# Fitting a helical minibinder to a UpxY antiterminator

The site on this UpxY family transcription antiterminator from Cytophagales poses a mixed chemical problem. Aromatic and aliphatic side chains, which favor burial, lie alongside charged ones, which need water or a polar partner. A binder has to accommodate both.

Target sequence: MSWYVLYTKSRTEKVVADKLRERGIEVYCPLIKTKRKWSDRVKTVEEPLFRSYCFVNLEEQQRAQVFGVHGIVRYLFWMNKPAVVRDSEIDTIKRMLNEVDNNHIRVETFSSADRIKIKSGCFTDSEGKVISQQGKTLAVFIDSLQMVIKVDLSRTIVSI

Starting binder: QEEEEEDEEAEFAILLILLAIFLYQNARRLMRRGGSGVSREELQKIISQARAIFLIALRRLRQ

The predicted pose of the binder on its target:
Amino acid sequence: MSWYVLYTKSRTEKVVADKLRERGIEVYCPLIKTKRKWSDRVKTVEEPLFRSYCFVNLEEQQRAQVFGVHGIVRYLFWMNKPAVVRDSEIDTIKRMLNEVDNNHIRVETFSSADRIKIKSGCFTDSEGKVISQQGKTLAVFIDSLQMVIKVDLSRTIVSI
Amino acid sequence: QEEEEEDEEAEFAILLILLAIFLYQNARRLMRRGGSGVSREELQKIISQARAIFLIALRRLRQ
């Protein structure tokens, strides 16, 4: 079994996750609790963290079975096949969410930067590598995801 | 065309999350193992950058 990424229609993420679970499919659809002021009180609401996306743990031959659920658009694809996410990578998402939740989106923490600069060499041998760096753009191939990811590093103070 | 650009931006944001996970996971692994030839200070900077990428990508996905 492997984790795959589903793109869903907006505002159907929780319903899709629930319906998939009813069909015996393991789903990771993290919710974030947001305190909102509603007139004269604070109310906690739960929203999907990844709008329009959820993760499903499936056997390869089960991948088409998800399309019986309304609201599912497609899998996230990479090089003509669905992106695959490892169990350890799902665990890493959970760890990073806990760290972000403890700090709760700090304004001074890279809030103005949409970009980073990543030096090659640090991850050359670690299941992925920097393929190229063109000025302020970094291309990284990640073996476990079978993806090349391009990142614009123009405003980030990043040294890797 | 605008729908395709929005799909591409959303897809790019989820790919940034996956990049952040990759960087975070591997930097933490190297810190636990030691002997990587990369200082602990440099590895900690990579972890901080992974968190920043993660936050930026989440902001884009949550629109």

The binder has 63 residues and two helices joined by a loop. Every structure and effect described here is computed by a prediction model, not measured. Each variant is compared with the template, the best design up to that point.

## R62W

Binder R62, at the end of helix 2, forms a salt bridge with target E47. Replacing it with tryptophan is predicted to be deleterious. No reliable pose emerges, but a neutral indole cannot preserve the charge pair, which may explain the loss.

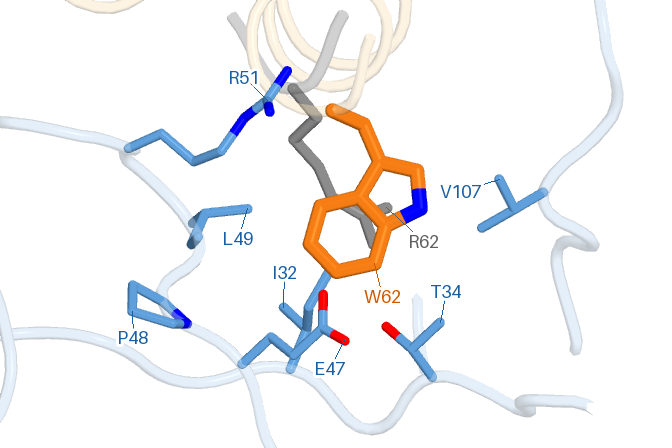
R62W near target E47, L49 and R51, with the old side chain in gray, the new one in orange and target residues in blue. Throughout, dashed lines are the polar contacts of just the one model drawn; a bond that most other predictions lack is treated as absent in the text.

## A20V + Q49H

In helix 1, A20 grazes target M96, while Q49 in helix 2 has no consistent partner. The variant comes out behind in the prediction. Its placement is uncertain, so neither substitution can be singled out.

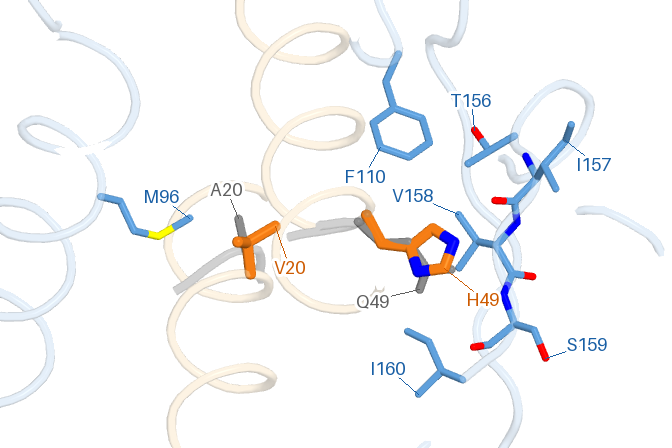
A20V and Q49H overlaid on the template pose, with target residues including M96 and F110.

## A10L + I21M

Both positions lie in helix 1, where A10 brushes target Y53 and I21 rests against target E89, T92 and I93. The modelled interface deteriorates, leaving no dependable pose. Either longer side chain might crowd the target, but their effects cannot be separated.

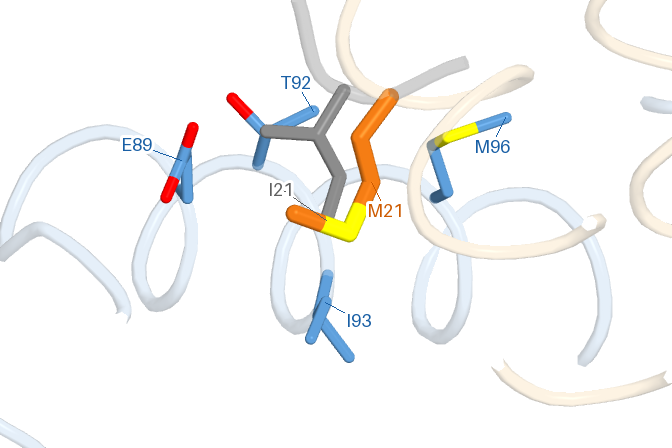
I21M beside target E89, T92, I93 and M96.

## V38P + R62A

Loop residue V38 touches target C122, and R62 pairs with target E47. Together the substitutions are predicted to destabilize the complex. The new contacts are unresolved. Losing the salt bridge is again a plausible cause, although proline also restricts the loop.

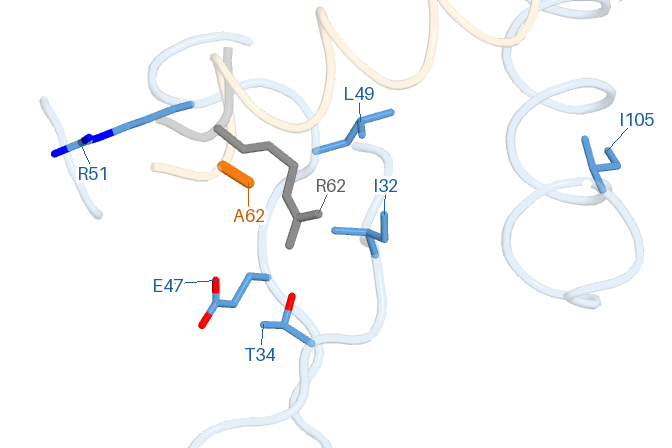
R62A with target residues including E47, L49 and R51.

## R51P

Binder R51 makes a salt bridge from helix 2 to target E99. With proline here, the design falls behind in the prediction and has no trustworthy pose. Proline removes both the charge and a backbone hydrogen-bond donor, so damage to the helix may matter as much as the lost pairing.

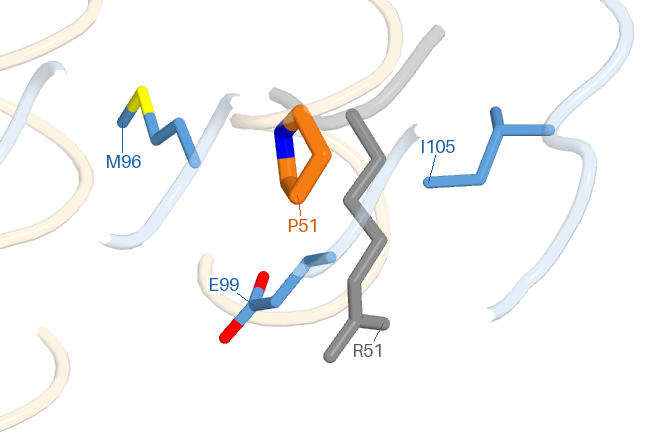
R51P near target M96, E99 and I105.

## S48M + R60Y

Neither S48 nor R60, both in helix 2, keeps a steady hold on the target. Changing them is predicted to be deleterious. The pose is uncertain, and the contacts offer no explanation.

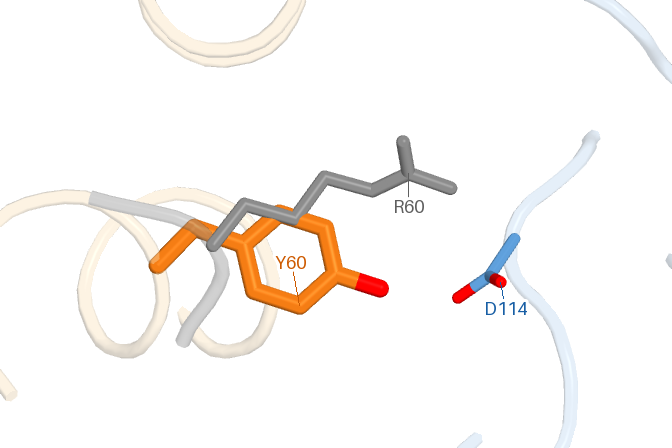
R60Y overlaid on the template pose, with target D114.

## Q25K + A52I

Q25 in helix 1 hydrogen-bonds to target S88, and A52 in helix 2 sits against target F110. The modelled interface deteriorates. Isoleucine may be too bulky for alanine's place, but with paired changes and no credible pose, that remains a guess.

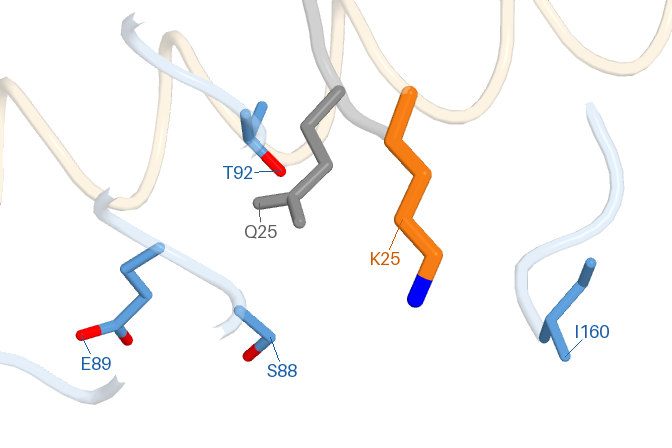
Q25K with target residues including S88, E89 and T92.

## Q25H + R32E

This variant also replaces Q25, the partner of target S88, along with R32, a helix 1 residue without lasting target contacts. It comes out ahead in the prediction and becomes the template.

H25 lies against target S88, E89 and T92 and hydrogen-bonds to T92, while E32 finds no partner. The binder shifts, losing the contacts of its L19 with target V151 and its F22 with target F123. A ring that both packs and hydrogen-bonds plausibly suits this polar helix surface, though the charge reversal at 32 could also contribute.

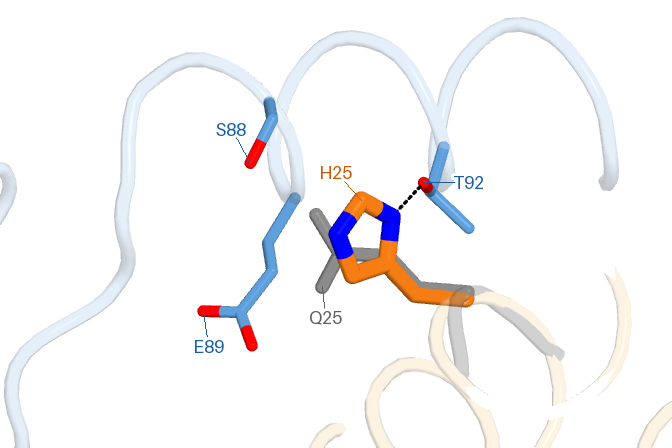
Q25H beside target S88, E89 and T92, with the old binder overlaid on the new pose.

## Q49L + A50I

In helix 2, Q49 lacks a regular partner and A50 makes only glancing contact with target M96. These substitutions are predicted to destabilize the complex severely. No convincing pose remains. Crowding by isoleucine is possible, but its role is not isolated.

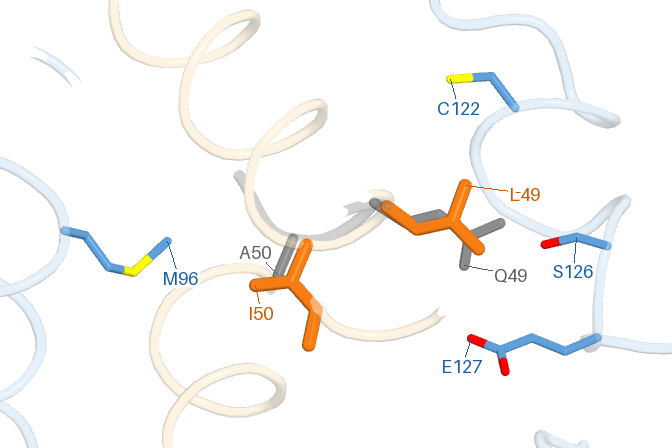
Q49L and A50I overlaid on the template pose, with target residues including M96 and C122.

## I21V

Binder I21 sits against target E89, T92 and I93, and valine shortens it by one carbon. The modelled interface improves greatly, and the substitution is carried forward.

V21 keeps those neighbors and adds target M96. As the pose adjusts, binder L55 reaches target I105, and binder R62 gains a hydrogen bond to the backbone of target L49. The smaller side chain probably lets the whole binder seat better, consistent with the earlier setback for the variant containing the longer methionine.

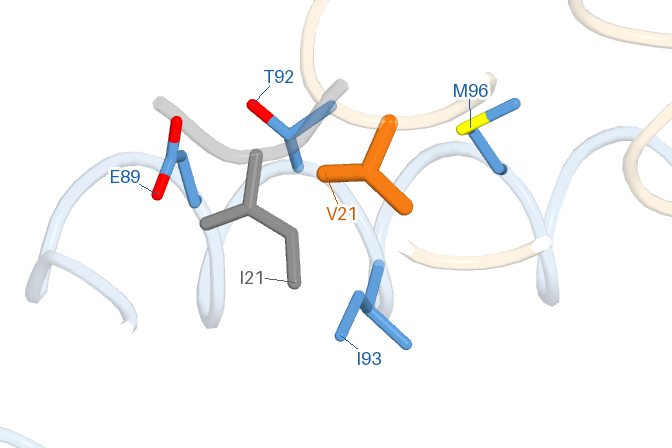
I21V beside target E89, T92, I93 and M96.

## L61Y

Near the end of helix 2, L61 nestles against target F50 and Y53. Tyrosine puts the design far behind in the prediction. The binder adopts a different pose in which Y61 has no steady contact, suggesting that the ring does not fit the space leucine occupies.

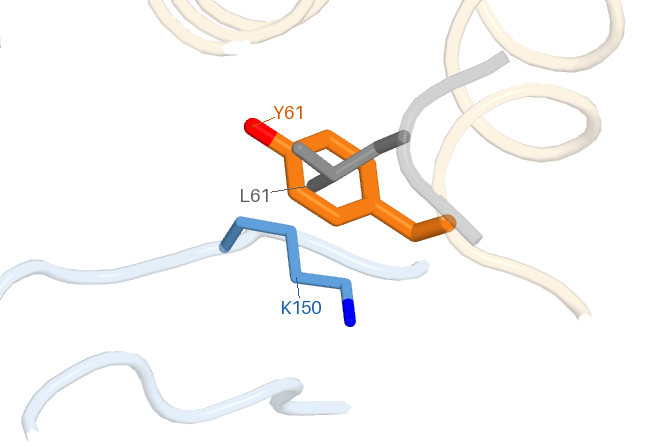
L61Y with target K150, with the old binder overlaid on the new pose.

## L61W

Tryptophan now replaces the same leucine beside target F50 and Y53. It is predicted to be strongly deleterious, and the binder cannot be placed with confidence. Both aromatic results point to a size or shape limit: aromatic neighbors do not guarantee room for another ring.

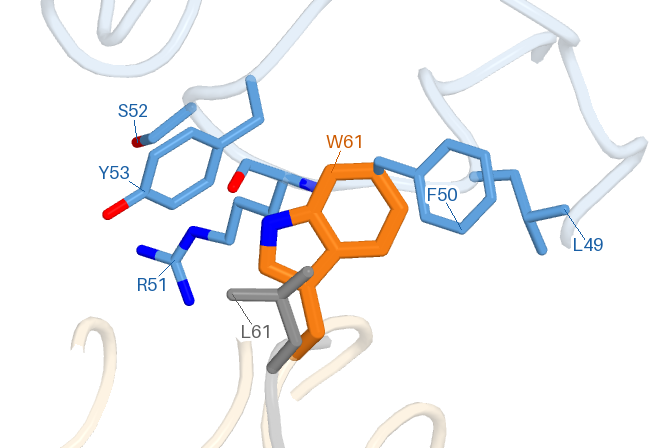
L61W overlaid on the template pose, with target residues including F50 and Y53.

## E8R + I14M

In helix 1, E8 has no stable target contact, while I14 touches target Y53 and L76. The pair is predicted to stabilize the complex, so both substitutions enter the template.

In a shifted pose, M14 retains those contacts and adds target F50 and F55, whereas R8 remains unpartnered. Flexible, unbranched methionine probably reaches farther into the aromatic cluster, although an indirect effect of the charge change cannot be excluded.

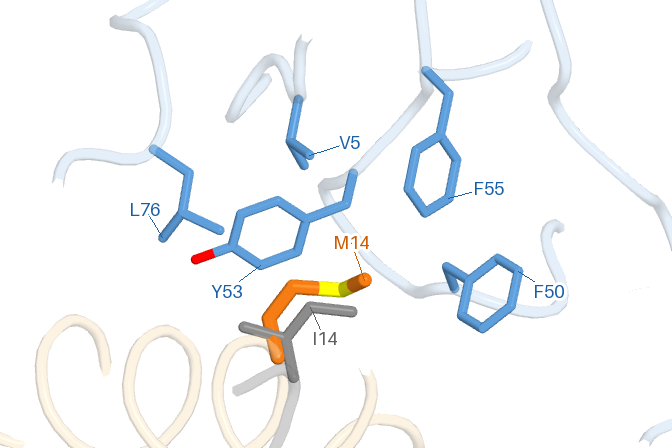
I14M among target V5, F50, Y53, F55 and L76.

## R62W on the current template

Binder R62 now pairs with target E47 and hydrogen-bonds to the backbone of target P48 and L49, while its own backbone bonds to target R51. With tryptophan, the modelled interface deteriorates.

W62 lies against target I32, T34 and L49 and keeps the hydrogen bonds to L49 and R51. The pose shifts, bringing binder I46 against target I118. This added packing apparently cannot repay the loss of the salt bridge and the P48 bond.

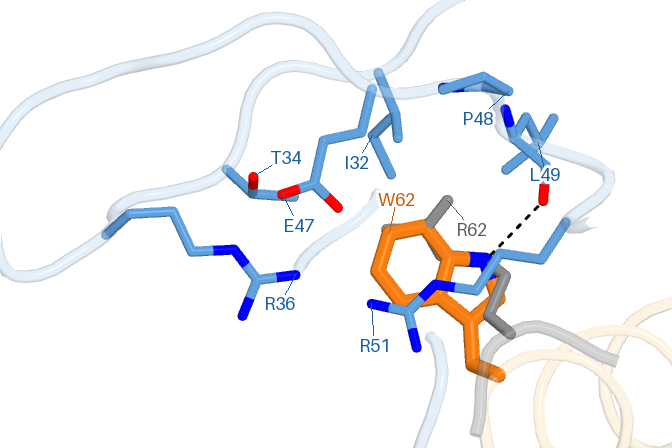
R62W with target residues including I32, T34, E47, P48 and L49.

## H25K

Binder H25 contacts target S88, E89 and T92, hydrogen-bonding to S88 and T92. Lysine is predicted to be neutral, and the template keeps histidine.

With a shift in pose, K25 preserves the packing and the S88 bond but trades the T92 bond for a salt bridge to E89, seemingly an even exchange. This tolerance hints that A52I caused the earlier setback with Q25K, though the template was different then.

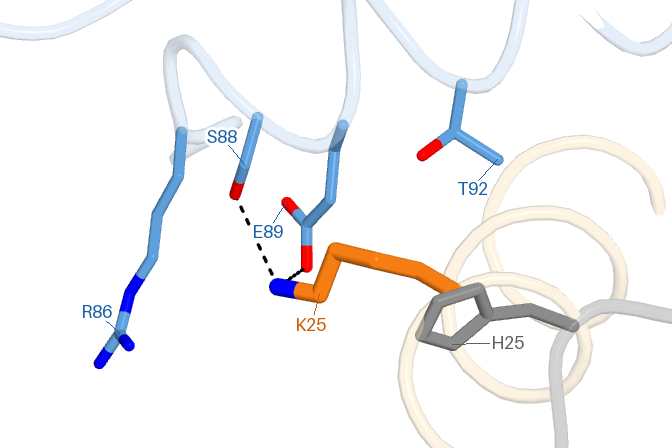
H25K beside target R86, S88, E89 and T92.

## A10K + R51L

Binder A10 only skims target Y53, and binder R51 pairs with target E99. The modelled interface is about as good as before, so the template stays.

K10 hydrogen-bonds to target S52, and L51 rests on target M96, E99 and I105. The pose moves: binder L16 meets target V151, binder F22 meets target E127 and G128, and binder R28 loses its packing against target R95. The new contacts may offset the lost salt bridge. Leucine, unlike proline, also suits a helix.

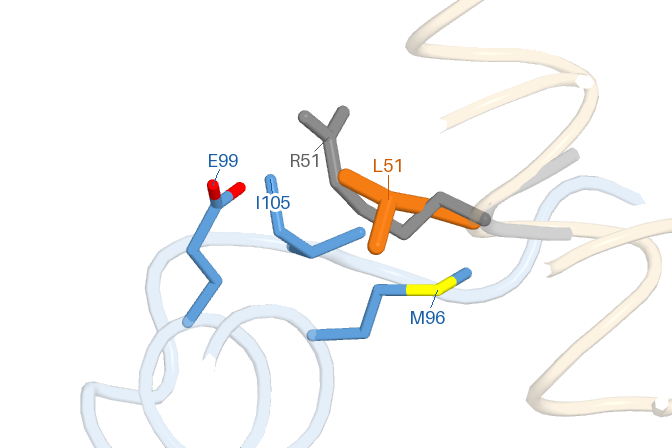
R51L beside target M96, E99 and I105.

## The resulting design

The best design carries E8R + I14M + I21V + H25 in place of Q25 + R32E. It comes out far ahead of the starting binder in the prediction, and its interface is modelled with confidence.

Final binder: QEEEEEDREAEFAMLLILLAVFLYHNARRLMERGGSGVSREELQKIISQARAIFLIALRRLRQ

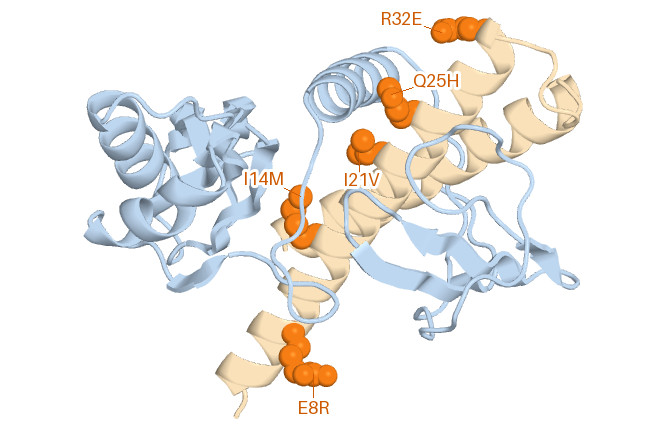
The final complex, with the target in pale blue, the binder in pale orange and side chains that differ from the start as orange spheres.

## What this target wants

The predictions favor a hydrophobic face with closely matched side-chain sizes. Binder M14, I17, L58 and L61 gather around target F50, with flexible methionine apparently suiting position 14 and leucine preferred at 61. Binder V21, Y24 and F54 cover target M96, and a small branched residue at 21 gives the clearest single gain. Binder I53, L55 and I56 extend the packing across target V100, I105, V107 and F110.

Among the polar contacts, the predictions favor arginine at binder position 62, where it pairs with target E47 and bonds to the nearby backbone. Position 25 accepts histidine or lysine, both able to pack and make polar contacts. The salt bridge from binder R51 to target E99 appears replaceable by leucine packing, at least alongside A10K.

The predictions argue against large aromatics at binder positions 61 and 62 and against proline at 51. Enlarging the binder's alanines at 20, 50 or 52 also calls for caution, although that evidence comes only from paired substitutions.